Target: acyl carrier protein from Acidimicrobiia, MKTLTNEAANAIVVEAICAVAPDTANELAGIGLDQDVFQALELDSMDHVNVITRIWEETGIEIAERDYGRLRTLDSLTTFLISAMGSGSERPKSV
Starting binder, a nanobody: EVQLVESGGGLVQAGGSLRLSCVASGITSGRLYMAWYRQPPGNERDWVATIIGDIIKYADSVKGRFTVSRDNAKNTLYLQMNSLEPEDTATYYCWDMVYRIWGQGTLVTVSS

A model of the two together, with the target as the first chain:
């Protein structure tokens, strides 16, 4: 697959979060796309790393540690994955 | 396109039962991350029940009266509502966590 749809990217992100924090995932409906989802679900930095690791395992897309701080919303993670998959080997540019 | 369509709502007397359906179209089989919400007239949407993989959770106000089930082959989520009370009157929505989409809702009116 050369491109990733917004829906498929959302699926990857949500499934990773649900795998790390299955007891809190029902709260996702009340969390805005631009809201810090890790803070809202009370997930710590280890949980954040675990989510990123699961995304890497599923997609092969490496997320550099310097980008962790700005990849904390559903929208940012989804956009990052779409850009990374749509560009082939190119990394998404920082905003 | 991905769509959720709720059905099964209607008018029912207190103490009665209804079964709601949420059919997901345009989604591959095996949907496991969905929820039911309801919006009473003039109020905000309230969480009712969630299915996450093998885990099913209910709001305290419906526990013991409502049952969630699914048919993955038909991409359909069900809400069996028993012992209905006037306070259960609301528009019921299904929500897909993965695609972050809502259905259009189905109205349930429970008369006393």
């Amino acid at each position: 697959m050369k491109t990733l749809t917004n829906e498929a990217a959302n699926a990857i992100v949500v499934e990773a979060i649900c795998a790390v924090a299955p007891d809190t995932a029902n709260e996702l409906a009340g969390i805005g796309l631009d809201q810090d989802v890790f803070q809202a679900l009370e997930l710590d930095s280890m949980d954040h790393v675990n989510v990123i690791t699961r995304i890497w395992e599923e997609t092969g897309i490496e997320i550099a540690e310097r980008d962790y701080g700005r990849l904390r919303t559903l929208d940012s993670l989804t956009t990052f994955l779409i850009s990374a998959m749509g560009s082939g080997s190119e990394r998404p540019k920082s905003v | 396109e991905v769509q959720l369509v709720e059905s099964g709502g209607g008018l029912v007397q207190a103490g009665g039962s209804l079964r709601l359906s949420c059919v997901a179209s345009g989604i591959t089989s095996g949907r496991l991350y969905m929820a039911w919400y309801r919006q009473p007239p003039g109020n905000e949407r309230d969480w009712v029940a969630t299915i996450i993989g093998d885990i099913i959770k209910y709001a305290d106000s419906v526990k013991g009266r409502f049952t969630v089930s699914r048919d993955n082959a038909k991409n359909t989520l069900y809400l069996q509502m028993n012992s209905l009370e006037p306070e259960d009157t609301a528009t019921y929505y299904c929500w897909d966590m993965v695609y972050r989409i809502w259905g259009q809702g189905t109205l349930v009116t429970v008369s006393s």
No binding has been measured here: every structure, contact and ranking below is a computed prediction.

Counting residues straight along each chain, the binder's M97 lies in CDR3. What does M97->N do, given that the parent sequence has no reliably modelled pose and so no contacts to assign to M97? The variant ranks lower, and the parent sequence stays as it is. N97 has no dependable contacts either. One plausible reason is polarity: asparagine gives up the greasy surface that methionine can offer a protein partner.

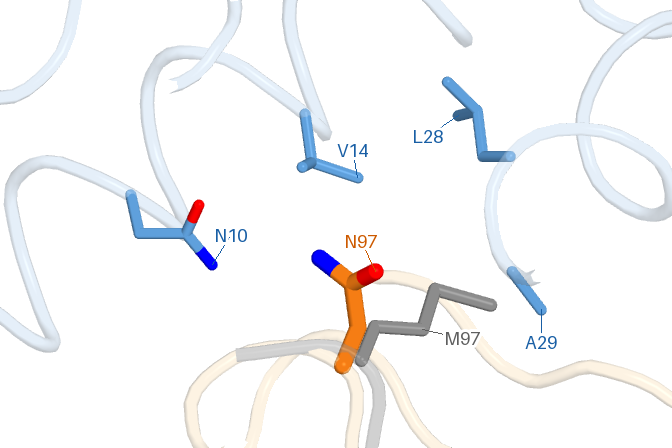
M97->N in close-up, with the old side chain gray, the new one orange and target residues N10, V14, L28 and A29 blue; the old binder is laid onto the new pose. Only one of the repeated predictions is pictured each time, with dashes for its possible hydrogen bonds; the discussion ignores those that don't recur across predictions.

Now take two swaps at once, I52->F + R100->F, one in CDR2 and one in CDR3. Neither old residue has a trustworthy contact in the model. Do two aromatic rings help? The pair ranks lower and is not kept. The new pose is no more reliable, so the contacts can't explain the drop. Losing arginine's charge may contribute, but the two swaps are not separated here, and neither can be blamed alone.

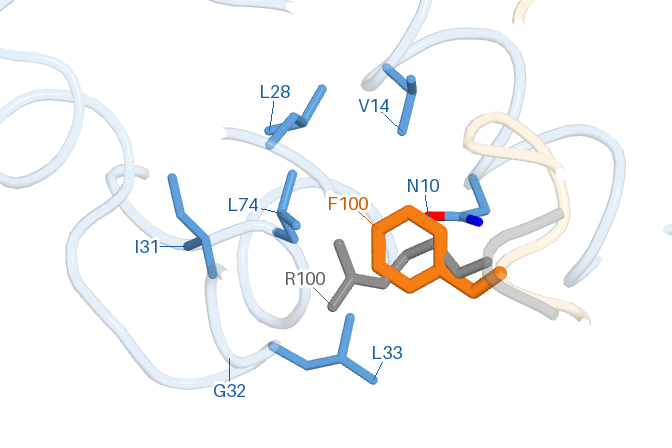
The R100->F swap, shown with target residues N10, V14, L28, I31, G32, L33 and L74.

Y99, also in CDR3, again has no contact that can be trusted. If Y99->F removes only the hydroxyl group and leaves the ring, how does the ranking respond? It hardly moves: the variant ranks level with the parent sequence, which is retained. F99 has no reliable placement. The simplest inference is that the hydroxyl matters little in this background.

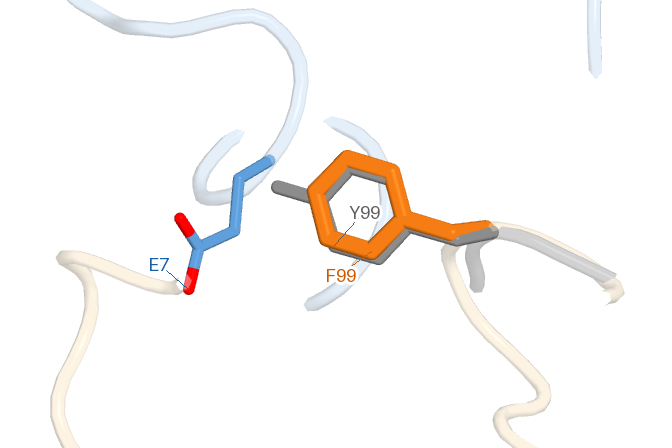
Y99->F beside target residue E7, with the old binder laid onto the new pose.

What if R100 changes alone, as R100->L? The parent sequence still offers no dependable contact for this arginine. The variant ranks lower, so R100 stays. L100 isn't confidently placed, but the chemistry suggests a reason: leucine has neither the positive charge nor the hydrogen-bonding ability of arginine.

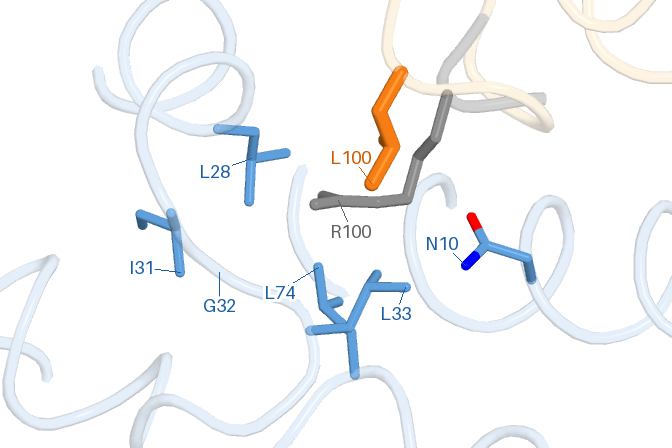
R100->L with target residues N10, L28, I31, G32, L33 and L74 drawn.

Consider W95->V + V98->A, which trims two CDR3 side chains together. Where W95 and V98 sit against the target is unresolved in the parent sequence. Can the loop afford to be smaller? The pair ranks lower and is dropped. The new pose is equally uncertain. Both swaps remove nonpolar bulk, which may be the cost, though nothing here shows which one matters more.

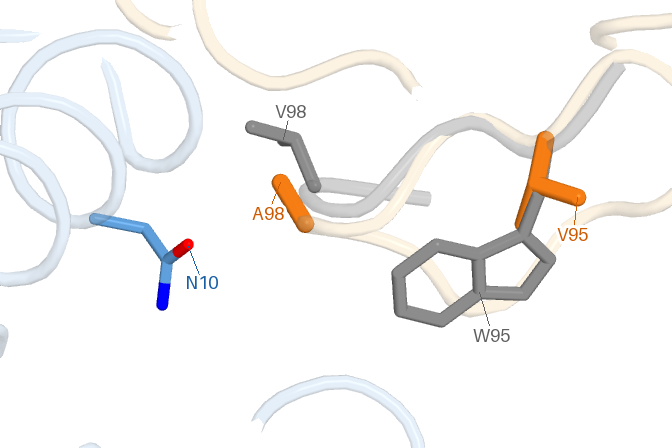
V98->A and W95->V near target residue N10, with the old binder laid onto the new pose.

V98 can also be changed by itself. Does V98->N, which exchanges a nonpolar side chain for a polar one of similar size, suit the target, when the old valine's contacts remain unknown? It ranks lower, and V98 is kept. N98 has no reliable contacts to report. With size nearly held constant, the added polarity is the likelier problem.

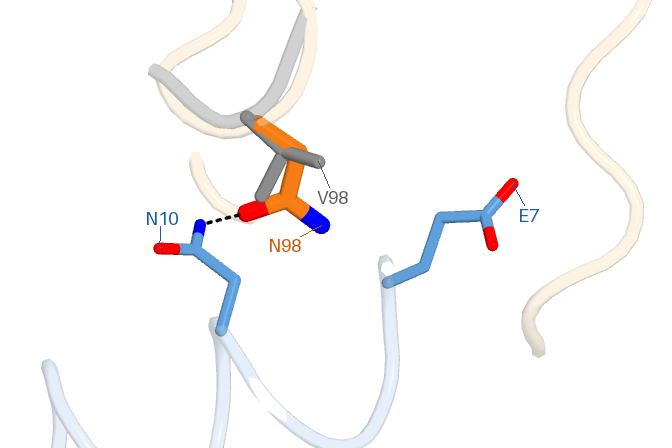
V98->N with target residues E7 and N10, the old binder laid onto the new pose.

In CDR2, I55 has no confident contact in the parent sequence. What does I55->V achieve by taking away a single methylene group? The variant ranks far higher and becomes the new parent sequence, so V55 is carried forward. V55 now rests against the target's C18. The smaller side chain may fit better beside this helix, although one contact hardly accounts for so large a change.

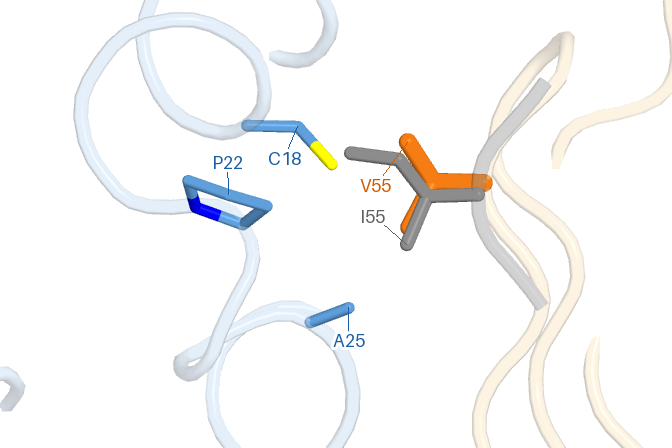
I55->V with target residues C18, P22 and A25, the old binder laid onto the new pose.

With V55 in place, R31 in CDR1 can be assigned a role: it forms a salt bridge with the target's E15. What follows from R31->I? The variant ranks far lower, and R31 stays. The model no longer places the binder reliably, so I31 has no contacts to list. Isoleucine carries no charge and cannot pair with the acidic E15, which is probably the main loss.

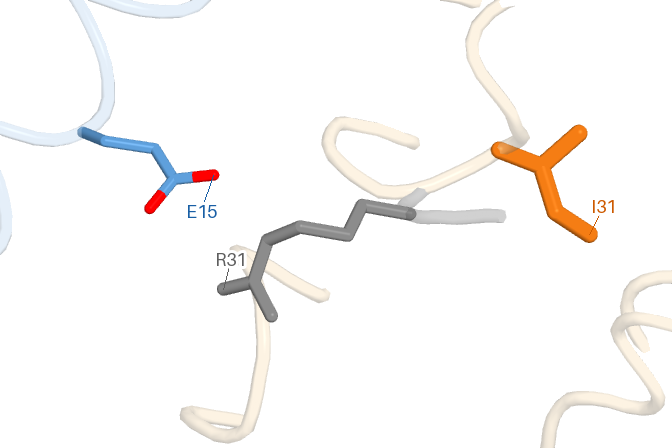
R31->I at target residue E15, with the variant laid onto the earlier design's pose.

Return to position 99, where Y99 in the parent sequence lies against the target's E7. Is an aromatic ring the best partner for an acidic side chain, or does Y99->R do more? The variant ranks higher, and R99 joins V55 in the new parent sequence. R99 keeps the contact with E7 and adds a salt bridge to it. Nearby, V98 gains contact with N10, including a hydrogen bond from its own backbone, while K57 leaves A25. The opposite charges of R99 and E7 offer a natural explanation.

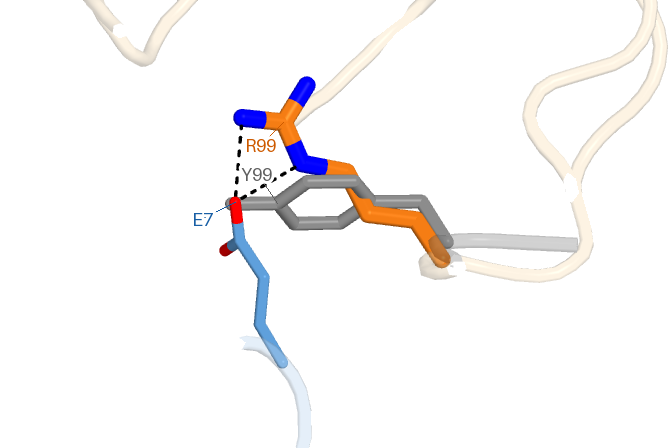
Y99->R beside target residue E7.

Next comes Y33->N + I52->L. In the parent sequence, CDR1's Y33 touches A11 and E15 and hydrogen-bonds to E15; CDR2's I52 lies among V14, C18, A25 and L28. How does the pair fare? It ranks lower, and both old residues remain. N33 keeps the hydrogen bond to E15 but leaves A11. L52 picks up E15 and loses A25, and V98's backbone hydrogen bond to N10 disappears. Several other contacts are gained, so the tally doesn't explain the result, nor does it show which swap is responsible.

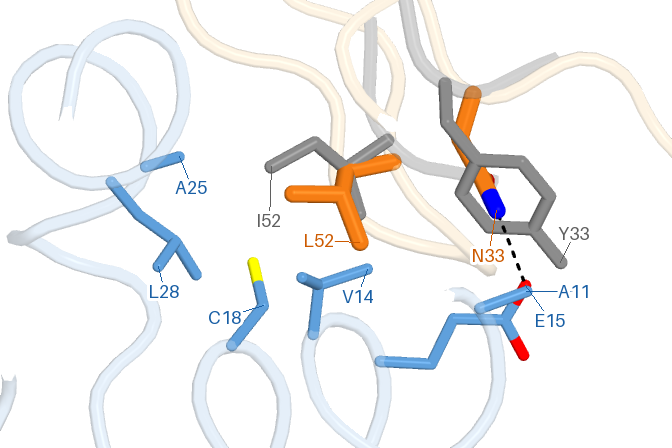
I52->L and Y33->N with target residues A11, V14, E15, C18, A25 and L28.

M97 now has a modelled contact, with A29 on the target. Would M97->Y use this region better? Alone, it ranks lower, so M97 stays for now. Y97 does hydrogen-bond to the backbone of A25 and reach L28, but I52 loses A25 and L28, and V55 loses C18. The larger side chain may be displacing its neighbours, so that local gains are paid for elsewhere.

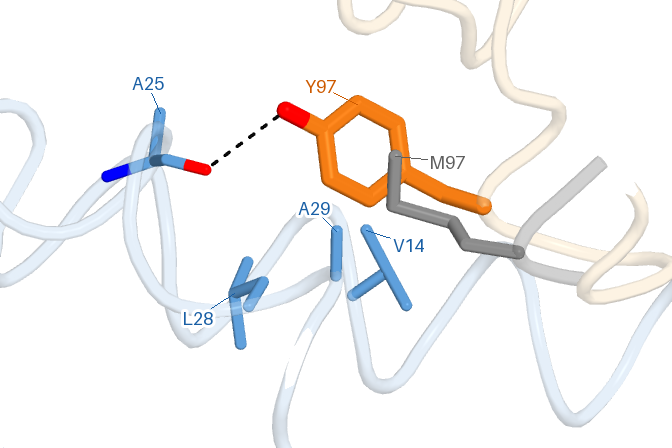
M97->Y with target residues V14, A25, L28 and A29.

Suppose the same swap is joined by another: Y33->N + M97->Y. As before, Y33 touches A11 and E15, with a hydrogen bond to E15, and M97 touches A29. Does the combination behave like M97->Y alone? Quite the reverse: it ranks far higher, and N33 and Y97 join V55 and R99 in the parent sequence. N33 still hydrogen-bonds to E15. Y97 hydrogen-bonds to the backbone of A25 and lies against L28 and A29, while V55 adds P22 to its contacts. I52 gives up V14, A25 and L28 but gains E15. Perhaps the smaller N33 makes room for the loops to settle around Y97. Y33->N is never tried alone, so the credit belongs to the pair.

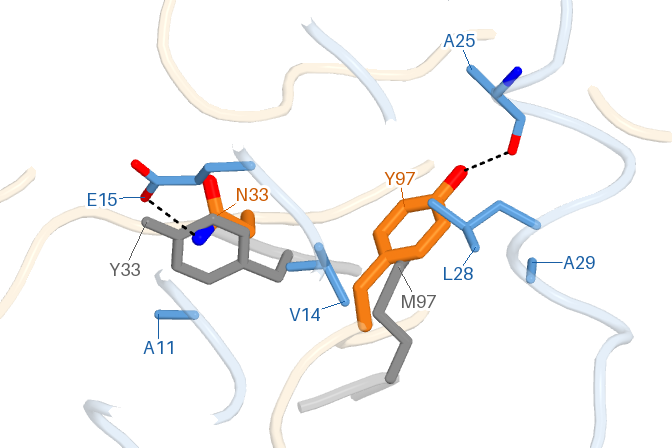
M97->Y and Y33->N with target residues A11, V14, E15, A25, L28 and A29.

Y97 now combines a ring against L28 and A29 with a hydrogen bond to the backbone of A25. Which of these counts? Y97->F keeps the ring and deletes the hydroxyl. The variant ranks lower, and Y97 is retained. F97 still touches L28 and A29 and even gains V14, but the hydrogen bond is gone; K57 also loses its packing against D23. The missing hydroxyl is the likeliest cause.

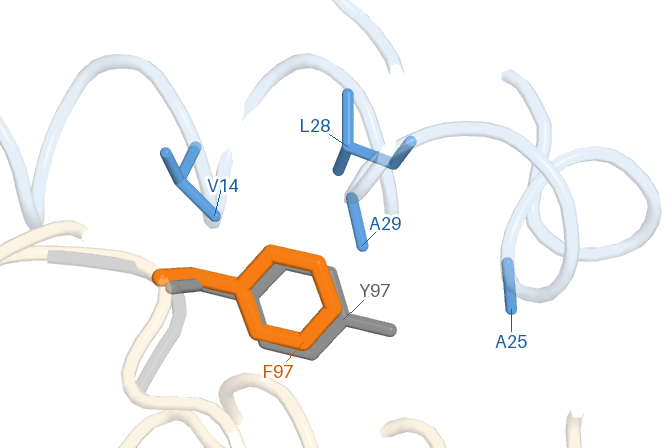
Y97->F with target residues V14, A25, L28 and A29.

What of V98->T + R100->Y in CDR3? V98 nestles against E7, N10 and A11, while R100 hydrogen-bonds to the backbone of I31 and touches L33. The pair ranks far lower, and neither swap is kept. T98 loses E7. Y100 keeps the hydrogen bond and the L33 contact, and adds L74. Those modest shifts don't account for a fall of this size. Threonine's polarity or the lost arginine charge could contribute, but the two effects can't be told apart.

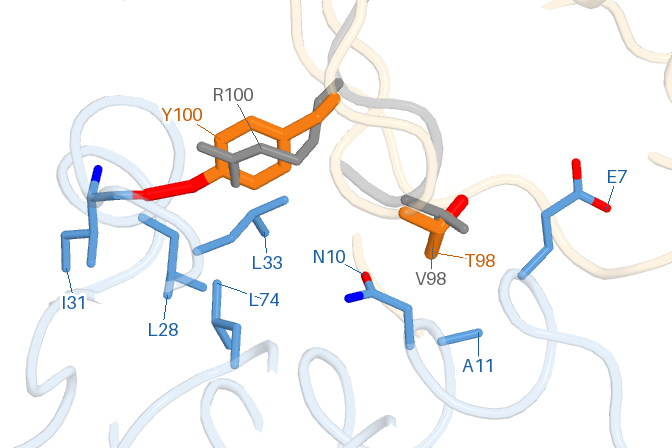
R100->Y and V98->T with target residues E7, N10, A11, L28, I31, L33 and L74.

V55 sits against C18 and P22. Could a bigger nonpolar side chain, V55->F, cover more of the same surface? It does, yet the variant ranks far lower, and V55 stays. F55 keeps both contacts and adds A19, while K57 loses its contact with P22. Having more contacts is evidently not enough here; the bulk of the phenyl ring may be poorly accommodated.

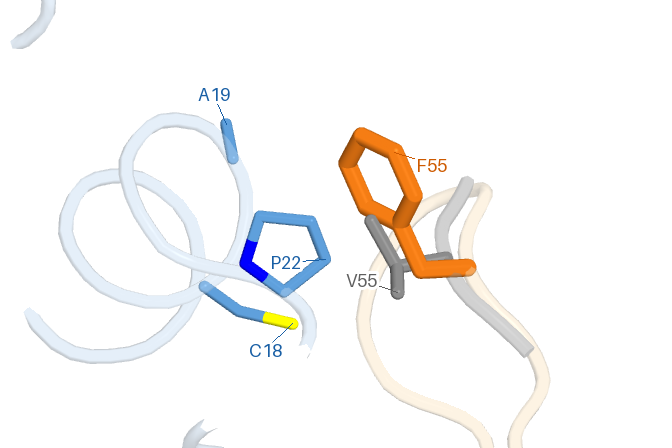
V55->F with target residues C18, A19 and P22.

Now try I52->T + Y97->V. I52 touches E15 and C18; Y97 contributes its hydrogen bond to the backbone of A25 and its contacts with L28 and A29. What happens when both side chains shrink? The variant ranks far lower and is not carried forward. T52 keeps only C18, and V97 only V14. V55 loses C18 as well, though V98 and R100 each gain a backbone hydrogen bond. Valine cannot replace tyrosine's ring or hydroxyl, which probably hurts, but the share due to I52->T is unknown.

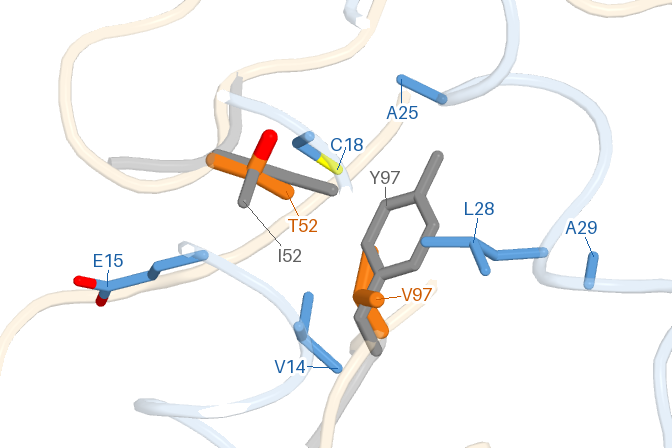
Y97->V and I52->T with target residues V14, E15, C18, A25, L28 and A29.

I52 can be tested on its own too. With the parent sequence's I52 against E15 and C18, what does I52->P do? It ranks lower, and I52 remains. P52 holds on to C18 but not E15. K57 exchanges its salt bridge with D23 for hydrogen bonds to N26 and to the backbone of D23, and Y97 loses A29. Proline is rigid and may disturb the loop, a reasonable guess given that the changes spread beyond position 52.

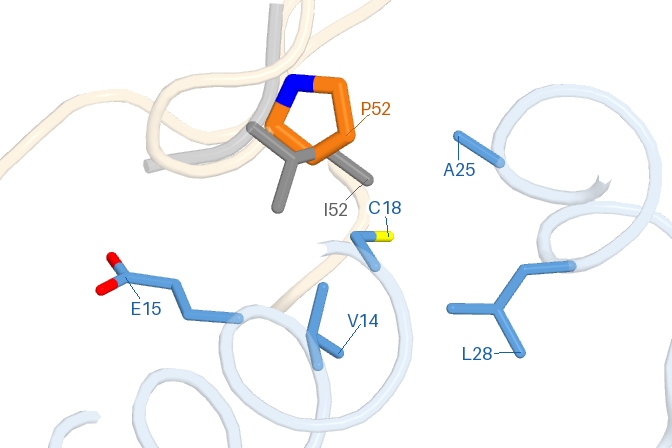
I52->P with target residues V14, E15, C18, A25 and L28.

Finally, G53 in CDR2 makes only marginal contact with E15. Does G53->D turn that closeness into something useful? The variant ranks lower, and G53 is kept. D53 does touch E15 more fully, but both side chains are acidic, so repulsion between like charges is the probable cost.

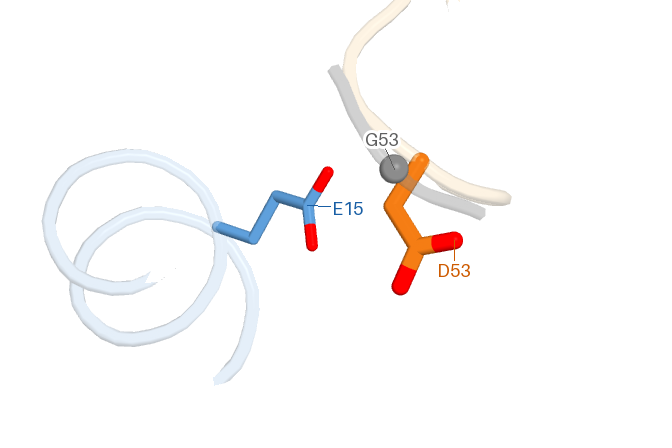
G53->D beside target residue E15.

Which sequence, then, stands best overall? It is the parent sequence carrying I55->V, Y99->R, Y33->N and M97->Y, which ranks far higher than the starting binder and has a confidently modelled interface.
Best design: EVQLVESGGGLVQAGGSLRLSCVASGITSGRLNMAWYRQPPGNERDWVATIIGDVIKYADSVKGRFTVSRDNAKNTLYLQMNSLEPEDTATYYCWDYVRRIWGQGTLVTVSS

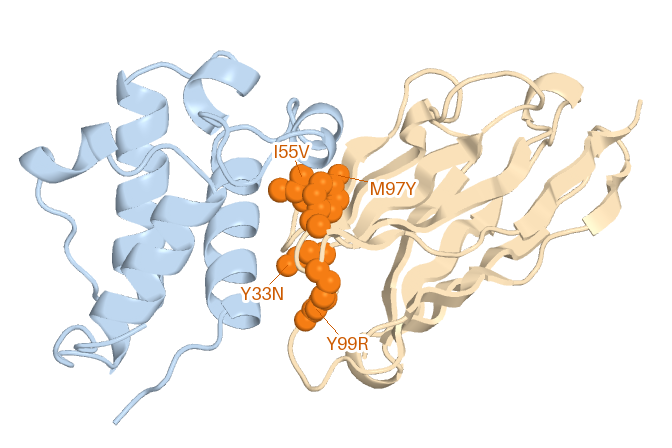
The whole final complex, with the target pale blue, the binder pale orange and the side chains that differ from the start as orange spheres.

What does this target seem to want from a binder? The predictions favor positive charge opposite its acidic residues: R31 for E15, R99 for E7 and K57 for D23. R31 has the clearest support, since replacing it with isoleucine costs a great deal. An acidic side chain at 53, close to E15, is best avoided.

Between these charged points, the helices favor fitted nonpolar side chains. At 55, valine outranks both the slightly larger isoleucine and the much larger phenylalanine, so compactness matters. At 52, isoleucine outlasts every replacement tried, though only proline is tested there alone. At 98, valine is preferred to asparagine; alanine and threonine also fare poorly, but each arrives with a second swap.

Position 97 favors tyrosine, with its ring against L28 and A29 and its hydroxyl available for the backbone of A25, but only alongside N33 is it seen to help. At 100, arginine is the safest choice: leucine alone ranks lower, and the phenylalanine and tyrosine variants, both tested in pairs, do no better. The broader lesson is to match charge, keep side chains compact where space looks tight, and judge neighbouring positions together, because an added contact does not guarantee a better predicted binder.